Mutating a minibinder against citrate lyase holo-[acyl-carrier protein] synthase

The target was citrate lyase holo-[acyl-carrier protein] synthase from Oceanirhabdus, or possibly one domain of it.

Target sequence: MYTIQDLLDARELRVEFINELIDRYDNTVISLRVNYPGLEKDNAITRKIIEIIGVLVTNFFSGKINYSMMSYTAEGPIMFCVINEKVEKVKSFAIDIEERHTLGRCIDLDVYDTKGKSISRVSLGMKSRKCFICDKFAHECVRNRTHSYEEIAKFIADRYNDYLENMYDRA

Starting minibinder: QSRVPSASERRLLESAERGVERGDDLRLVVAVLRIFRRRGHSREVTQLAARVRRRFPDSPSAEEVFRLIGRR

In silico complex, binder last:
Amino acid sequence: MYTIQDLLDARELRVEFINELIDRYDNTVISLRVNYPGLEKDNAITRKIIEIIGVLVTNFFSGKINYSMMSYTAEGPIMFCVINEKVEKVKSFAIDIEERHTLGRCIDLDVYDTKGKSISRVSLGMKSRKCFICDKFAHECVRNRTHSYEEIAKFIADRYNDYLENMYDRA
Amino acid sequence: QSRVPSASERRLLESAERGVERGDDLRLVVAVLRIFRRRGHSREVTQLAARVRRRFPDSPSAEEVFRLIGRR
């Protein structure tokens, strides 16, 4: 369905859209994506994961969200939020979700300041994100293609099933 | 000259069109209009702008939309 060119165009479109949001709202902007491999990024699992984490975002920043939107492109489902809050606080929340939530290792919560700069963990004096499969830094595993698409997709599906089981077991 | 929008561009346009129908904050619509104009999608820009005018004929928000994209 989607081609590699569709994916590249969707990435460029996302960047343009984020910049327009920053220009229009002059607030902290986030994008929430699932790190699903390959070209079939818009699927039932990725949609559910974005919905689950998206609710956490909107609840935590309740009363401070100036705009939110769900987008469905070749990059899969993406939630964008414009948040009236200090960028450091939004980034700290994003890192907390990414590290502590069962599904957090399956997603990226990217945070942009009012000038459009993406805020990194290193800029806050923190270590780079670890790979969810092998304990190496995540950017190294992505750059070196250390894990197959099937291995990554299986990890995400397993994490989603773990989330569902924990939810029911704790009910 | 207008080029054919990609699948991803079409989905973003659909999101903006739904926003117009629901009466959402038109700043999303402006964002999409500006992106599409830069990418040479003049037909889609004209059509989306016309939809805004029809939905909000006397709204100050619609006038702001056209001012921000360099129309009237």

All structures and binding effects here were computed, and none was measured in an experiment.

The first variant, R39G, removed a side chain in the binder's second helix that formed salt bridges with target Asp9 and Glu16 and touched Leu13. It was predicted to weaken binding greatly. No reliable complex emerged, perhaps because glycine left those acids without a positive partner.

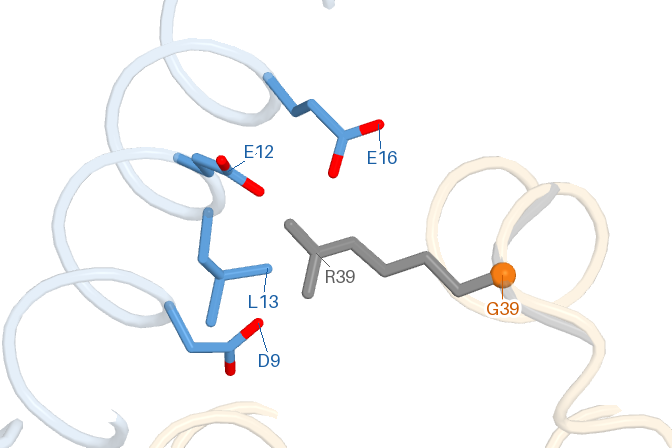
R39G laid onto the earlier pose, with the old side chain gray, the new residue orange and target Asp9, Glu12, Leu13 and Glu16 blue. Throughout, dashed lines are the polar contacts of just the one model drawn; a bond that most other predictions lack is treated as absent in the text.

S8Y/R39K changed the same arginine along with binder Ser8, which touched target Thr73 from the first helix. With both in place, predicted binding was far worse. The binder could not be placed with confidence, and this pair alone could not show which mutation was responsible.

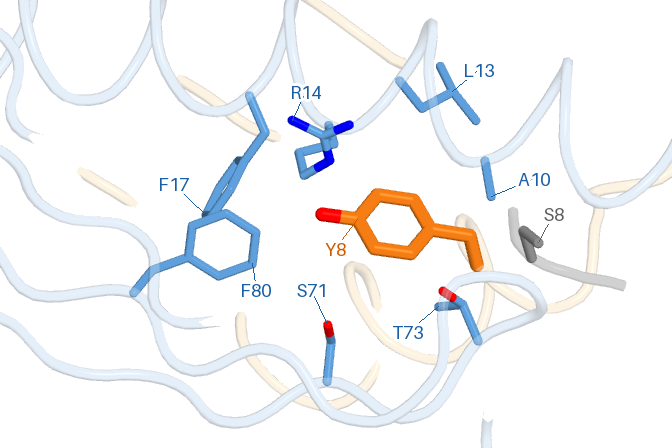
S8Y near target Leu13, Phe17 and Thr73.

I35K replaced a second-helix isoleucine lying against target Glu16, Phe17 and Glu20. The binder was expected to bind much less tightly. Its position became uncertain, suggesting that nonpolar contact with target Phe17 mattered more here than a charge for the nearby glutamates.

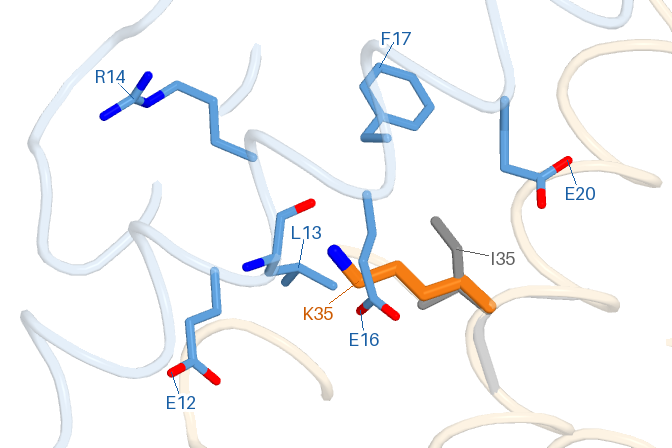
I35K laid onto the earlier pose, near target Glu16, Phe17 and Glu20.

L12R altered a first-helix leucine that met target Leu13, Phe17 and Met69. It sharply weakened modelled binding. No dependable arrangement was found, probably because burying a charge among those hydrophobic side chains is costly.

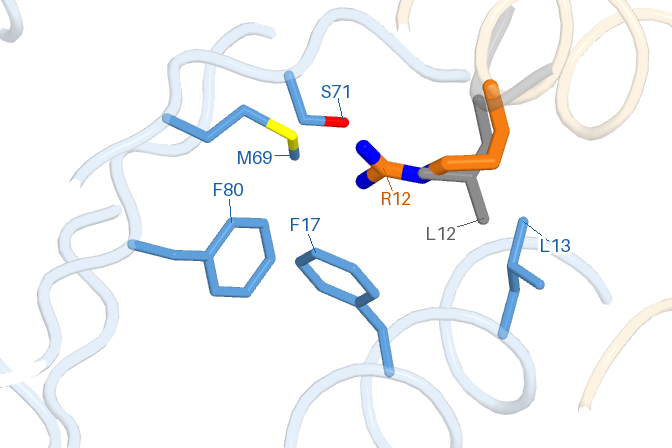
L12R laid onto the earlier pose, near target Leu13, Phe17 and Met69.

R38K shortened a second-helix residue that bridged target Glu16 and Glu20. With lysine in place, the binder plausibly bound worse, according to the prediction. Only the Glu16 bridge survived, and binder Arg34 lost its packing against target Glu20. Arginine's broad guanidinium group was probably better at spanning both acids.

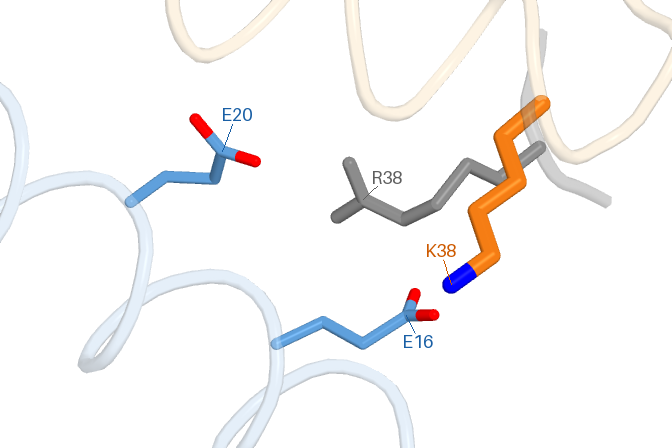
R38K with target Glu16 and Glu20.

R39N put an amide in place of the arginine paired with target Asp9 and Glu16. The binder was expected to hold far less tightly. It had no convincing docked position, consistent with a short, neutral side chain being unable to form salt bridges.

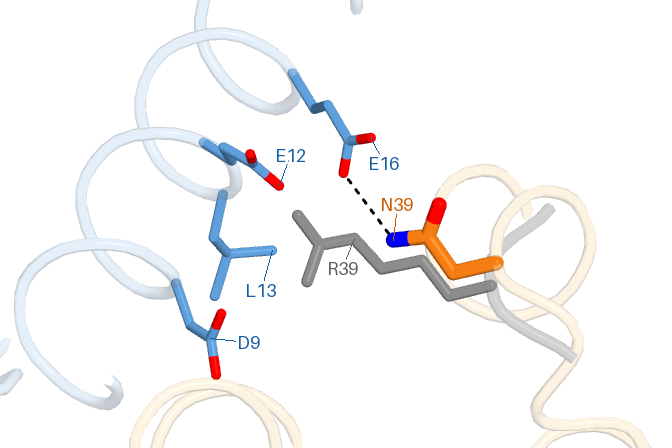
R39N with target Asp9, Glu12, Leu13 and Glu16.

D25N neutralized a binder loop residue that touched and hydrogen-bonded to target Tyr25. The mutation weakened predicted binding. The asparagine lay against target Tyr67 instead, while binder Arg11 and Val30 lost contact with target Tyr72 and Arg24, respectively. A carboxylate may have been the better acceptor for a tyrosine hydroxyl.

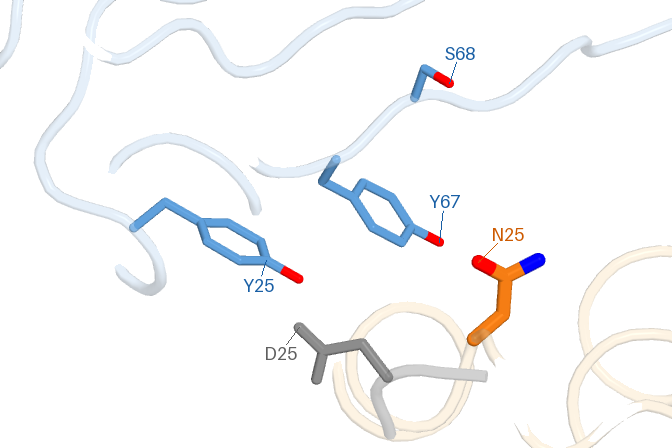
D25N with target Tyr25, Tyr67 and Ser68.

R39F brought an aromatic ring to where arginine had met target Asp9, Leu13 and Glu16. With it, computed binding was far worse. The complex was poorly defined, so any hydrophobic contact with the leucine apparently could not replace the charge.

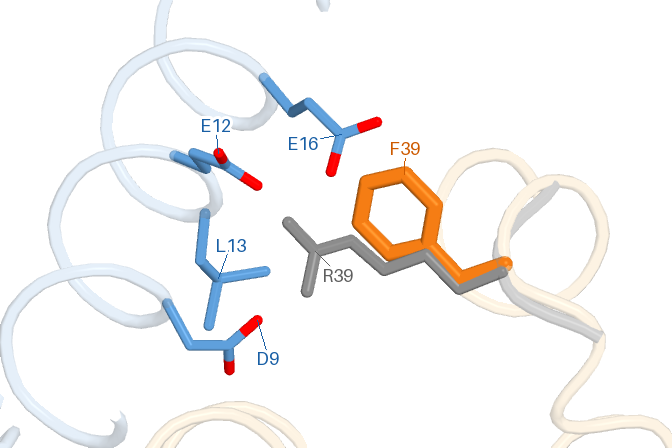
R39F laid onto the earlier pose, near target Asp9, Leu13 and Glu16.

R39K, now alone, exchanged that arginine for another positive residue. The binder was expected to bind about as tightly, and the starting design remained the incumbent, the best so far. Lysine paired with target Glu12 instead of Asp9 and Glu16, amid gains and losses elsewhere. Positive charge thus seemed to be the requirement, and the earlier S8Y/R39K result pointed to S8Y, alone or in combination.

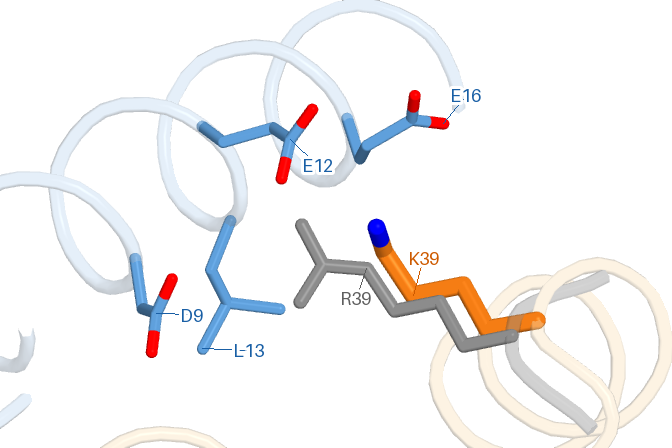
R39K with target Asp9, Glu12, Leu13 and Glu16.

R34Y/I35N changed second-helix neighbors: Arg34, which bridged to target Glu20 near the like-charged target Arg24, and Ile35, which touched target Glu16, Phe17 and Glu20. The pair greatly weakened predicted binding. No trustworthy complex resulted, and losing the salt bridge, the nonpolar contact or both could have been the cause.

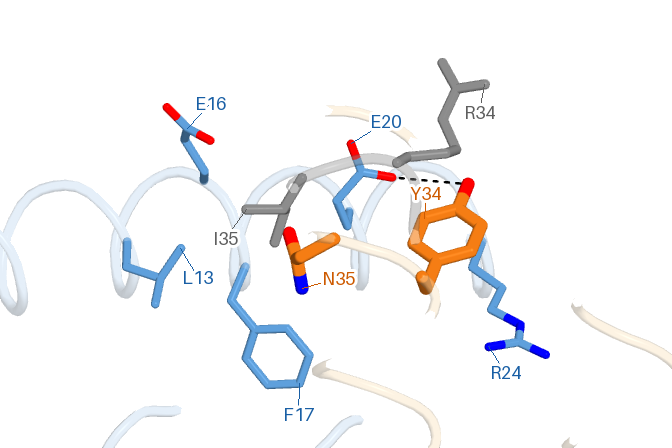
R34Y/I35N with target Glu16, Phe17, Glu20 and Arg24.

R27N/I35L altered that isoleucine again, plus binder Arg27, which rested against target Arg24 and Tyr25 from the same helix. With these mutations, the modelled binder bound worse. Asn27 added a hydrogen bond to the backbone of target Arg24, but Leu35 missed target Glu20, and binder Leu28 lost target Phe17. Side-chain shape may have mattered, though neither mutation was isolated.

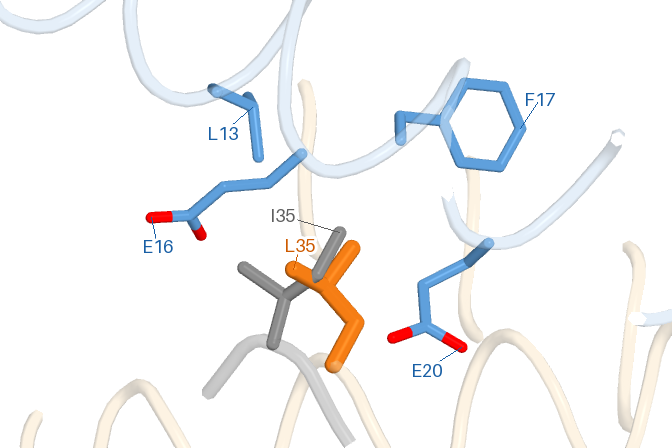
I35L with target Glu16, Phe17 and Glu20.

R39A left a methyl group where arginine had reached target Asp9 and Glu16. Much looser binding was expected. The binder's placement was again uncertain. Since alanine suits helices well, the missing charge was a likelier cause than a destabilized helix.

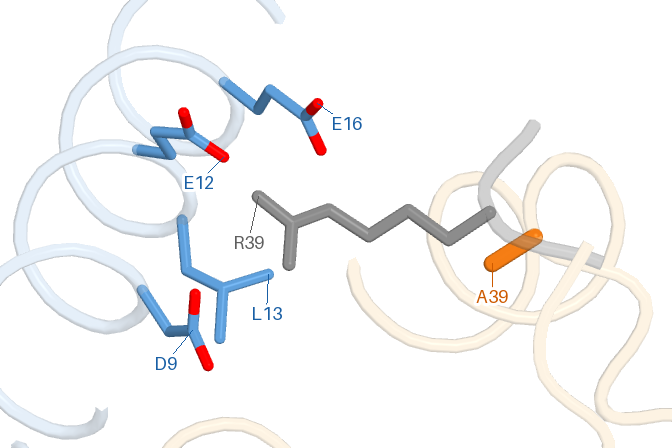
R39A with target Asp9, Glu12, Leu13 and Glu16.

L12F enlarged the binder residue facing target Leu13, Phe17 and Met69. It improved predicted binding and became the incumbent. The ring kept those contacts and reached target Ser71 and Thr73, probably filling the patch more fully. Binder Arg11 also gained a salt bridge to target Asp42, though near the like-charged Arg47, and binder Ser15 hydrogen-bonded to the backbone of target Met70.

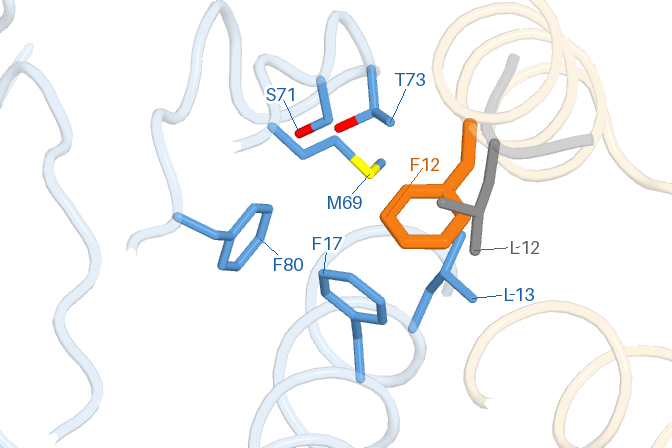
L12F with target Leu13, Phe17, Met69, Ser71 and Thr73.

F12W/V30P enlarged that ring again and replaced a second-helix valine touching target Arg24. With both in place, the binder was predicted to bind better, and both were carried forward. Trp12 traded target Thr73 for Phe80, while Pro30 only grazed target Arg24. The added aromatic contact was a plausible reason, but the proline's contribution could not be separated.

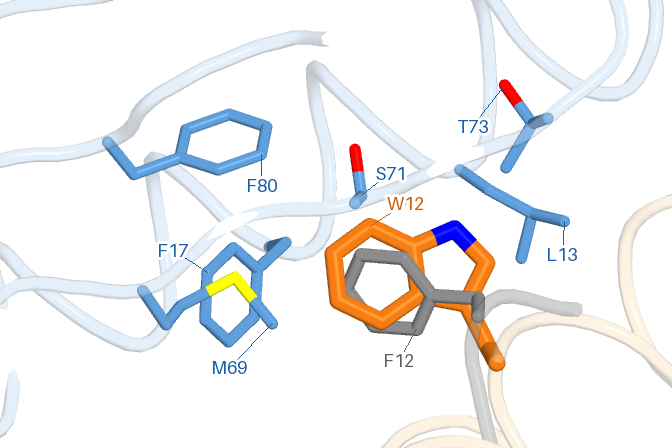
F12W with target Leu13, Phe17, Met69 and Phe80.

A31H replaced a small second-helix residue beside target Phe17 and Glu20. The binder was expected to bind far less tightly than the incumbent. Histidine nevertheless reached target Leu21 and Arg24 and hydrogen-bonded to Glu20, while binder Ser6 lost its hydrogen bond to target Asp9. The contacts did not explain so large a drop, although partly burying a rigid, polar ring may have been costly.

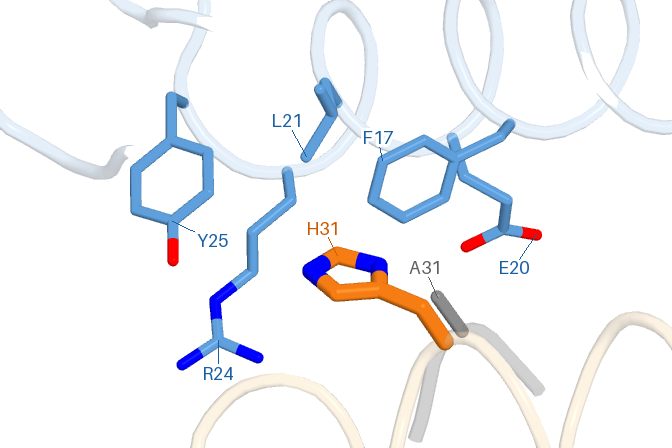
A31H with target Phe17, Glu20, Leu21 and Arg24.

A31M changed the same alanine next to target Phe17 and Glu20. It strengthened modelled binding and was kept in the incumbent. Methionine retained those neighbors and added target Leu21, Arg24 and Tyr67. Its flexible, nonpolar chain probably fitted this largely hydrophobic space better than histidine had.

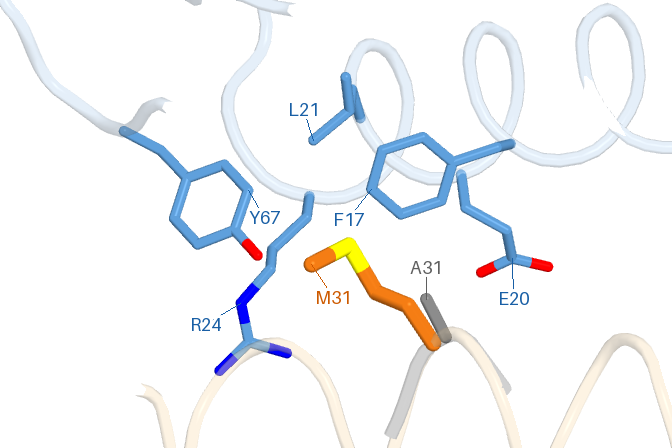
A31M with target Phe17, Glu20, Leu21, Arg24 and Tyr67.

R27D reversed the charge of binder Arg27, which by now touched target Tyr67 and hydrogen-bonded to the backbone of Asn66. With aspartate there, predicted binding was about the same, and the incumbent stayed. Asp27 formed a salt bridge with target Arg24 and a hydrogen bond with Tyr25, apparently an even trade.

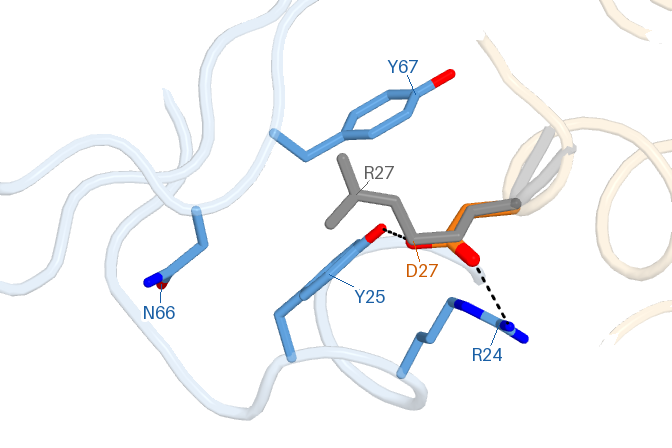
R27D with target Arg24, Tyr25, Asn66 and Tyr67.

S6N changed a binder loop serine hydrogen-bonded to target Asp9. The binder was expected to bind roughly as tightly, and the mutation was not kept. Asparagine touched the same aspartate without the hydrogen bond, suggesting that this bond contributed little.

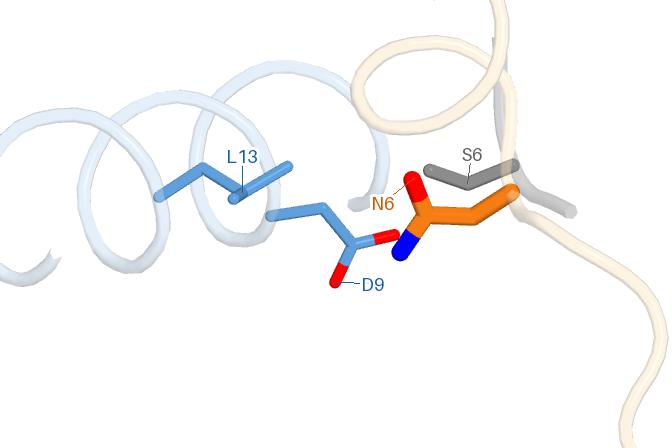
S6N with target Asp9 and Leu13.

The best design overall carried L12W/V30P/A31M and was predicted to bind far better than the start, with a confidently modelled interface.

Final sequence: QSRVPSASERRWLESAERGVERGDDLRLVPMVLRIFRRRGHSREVTQLAARVRRRFPDSPSAEEVFRLIGRR

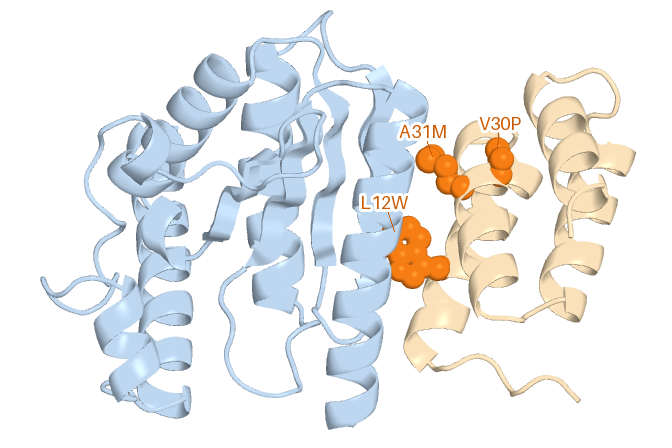
The final complex, with the target pale blue, the binder pale orange and the side chains changed by L12W/V30P/A31M as orange spheres.

For this target, the predictions favored a well-filled hydrophobic center around its Phe17. That meant a large aromatic residue at binder position 12, a flexible nonpolar one such as methionine at 31, and the original isoleucine at 35. Beside this center, the target's acidic helix was best matched by arginine at binder position 38 and arginine or lysine at 39. Binder Arg34 also paired with that helix, but was never changed alone. Aspartate was preferred to asparagine at binder position 25, near the target's tyrosines, whereas positions 6 and 27 each tolerated a polar alternative. The predictions argued against a positive charge at binder position 12 or 35, histidine at 31, a neutral residue at 39 and probably tyrosine at 8.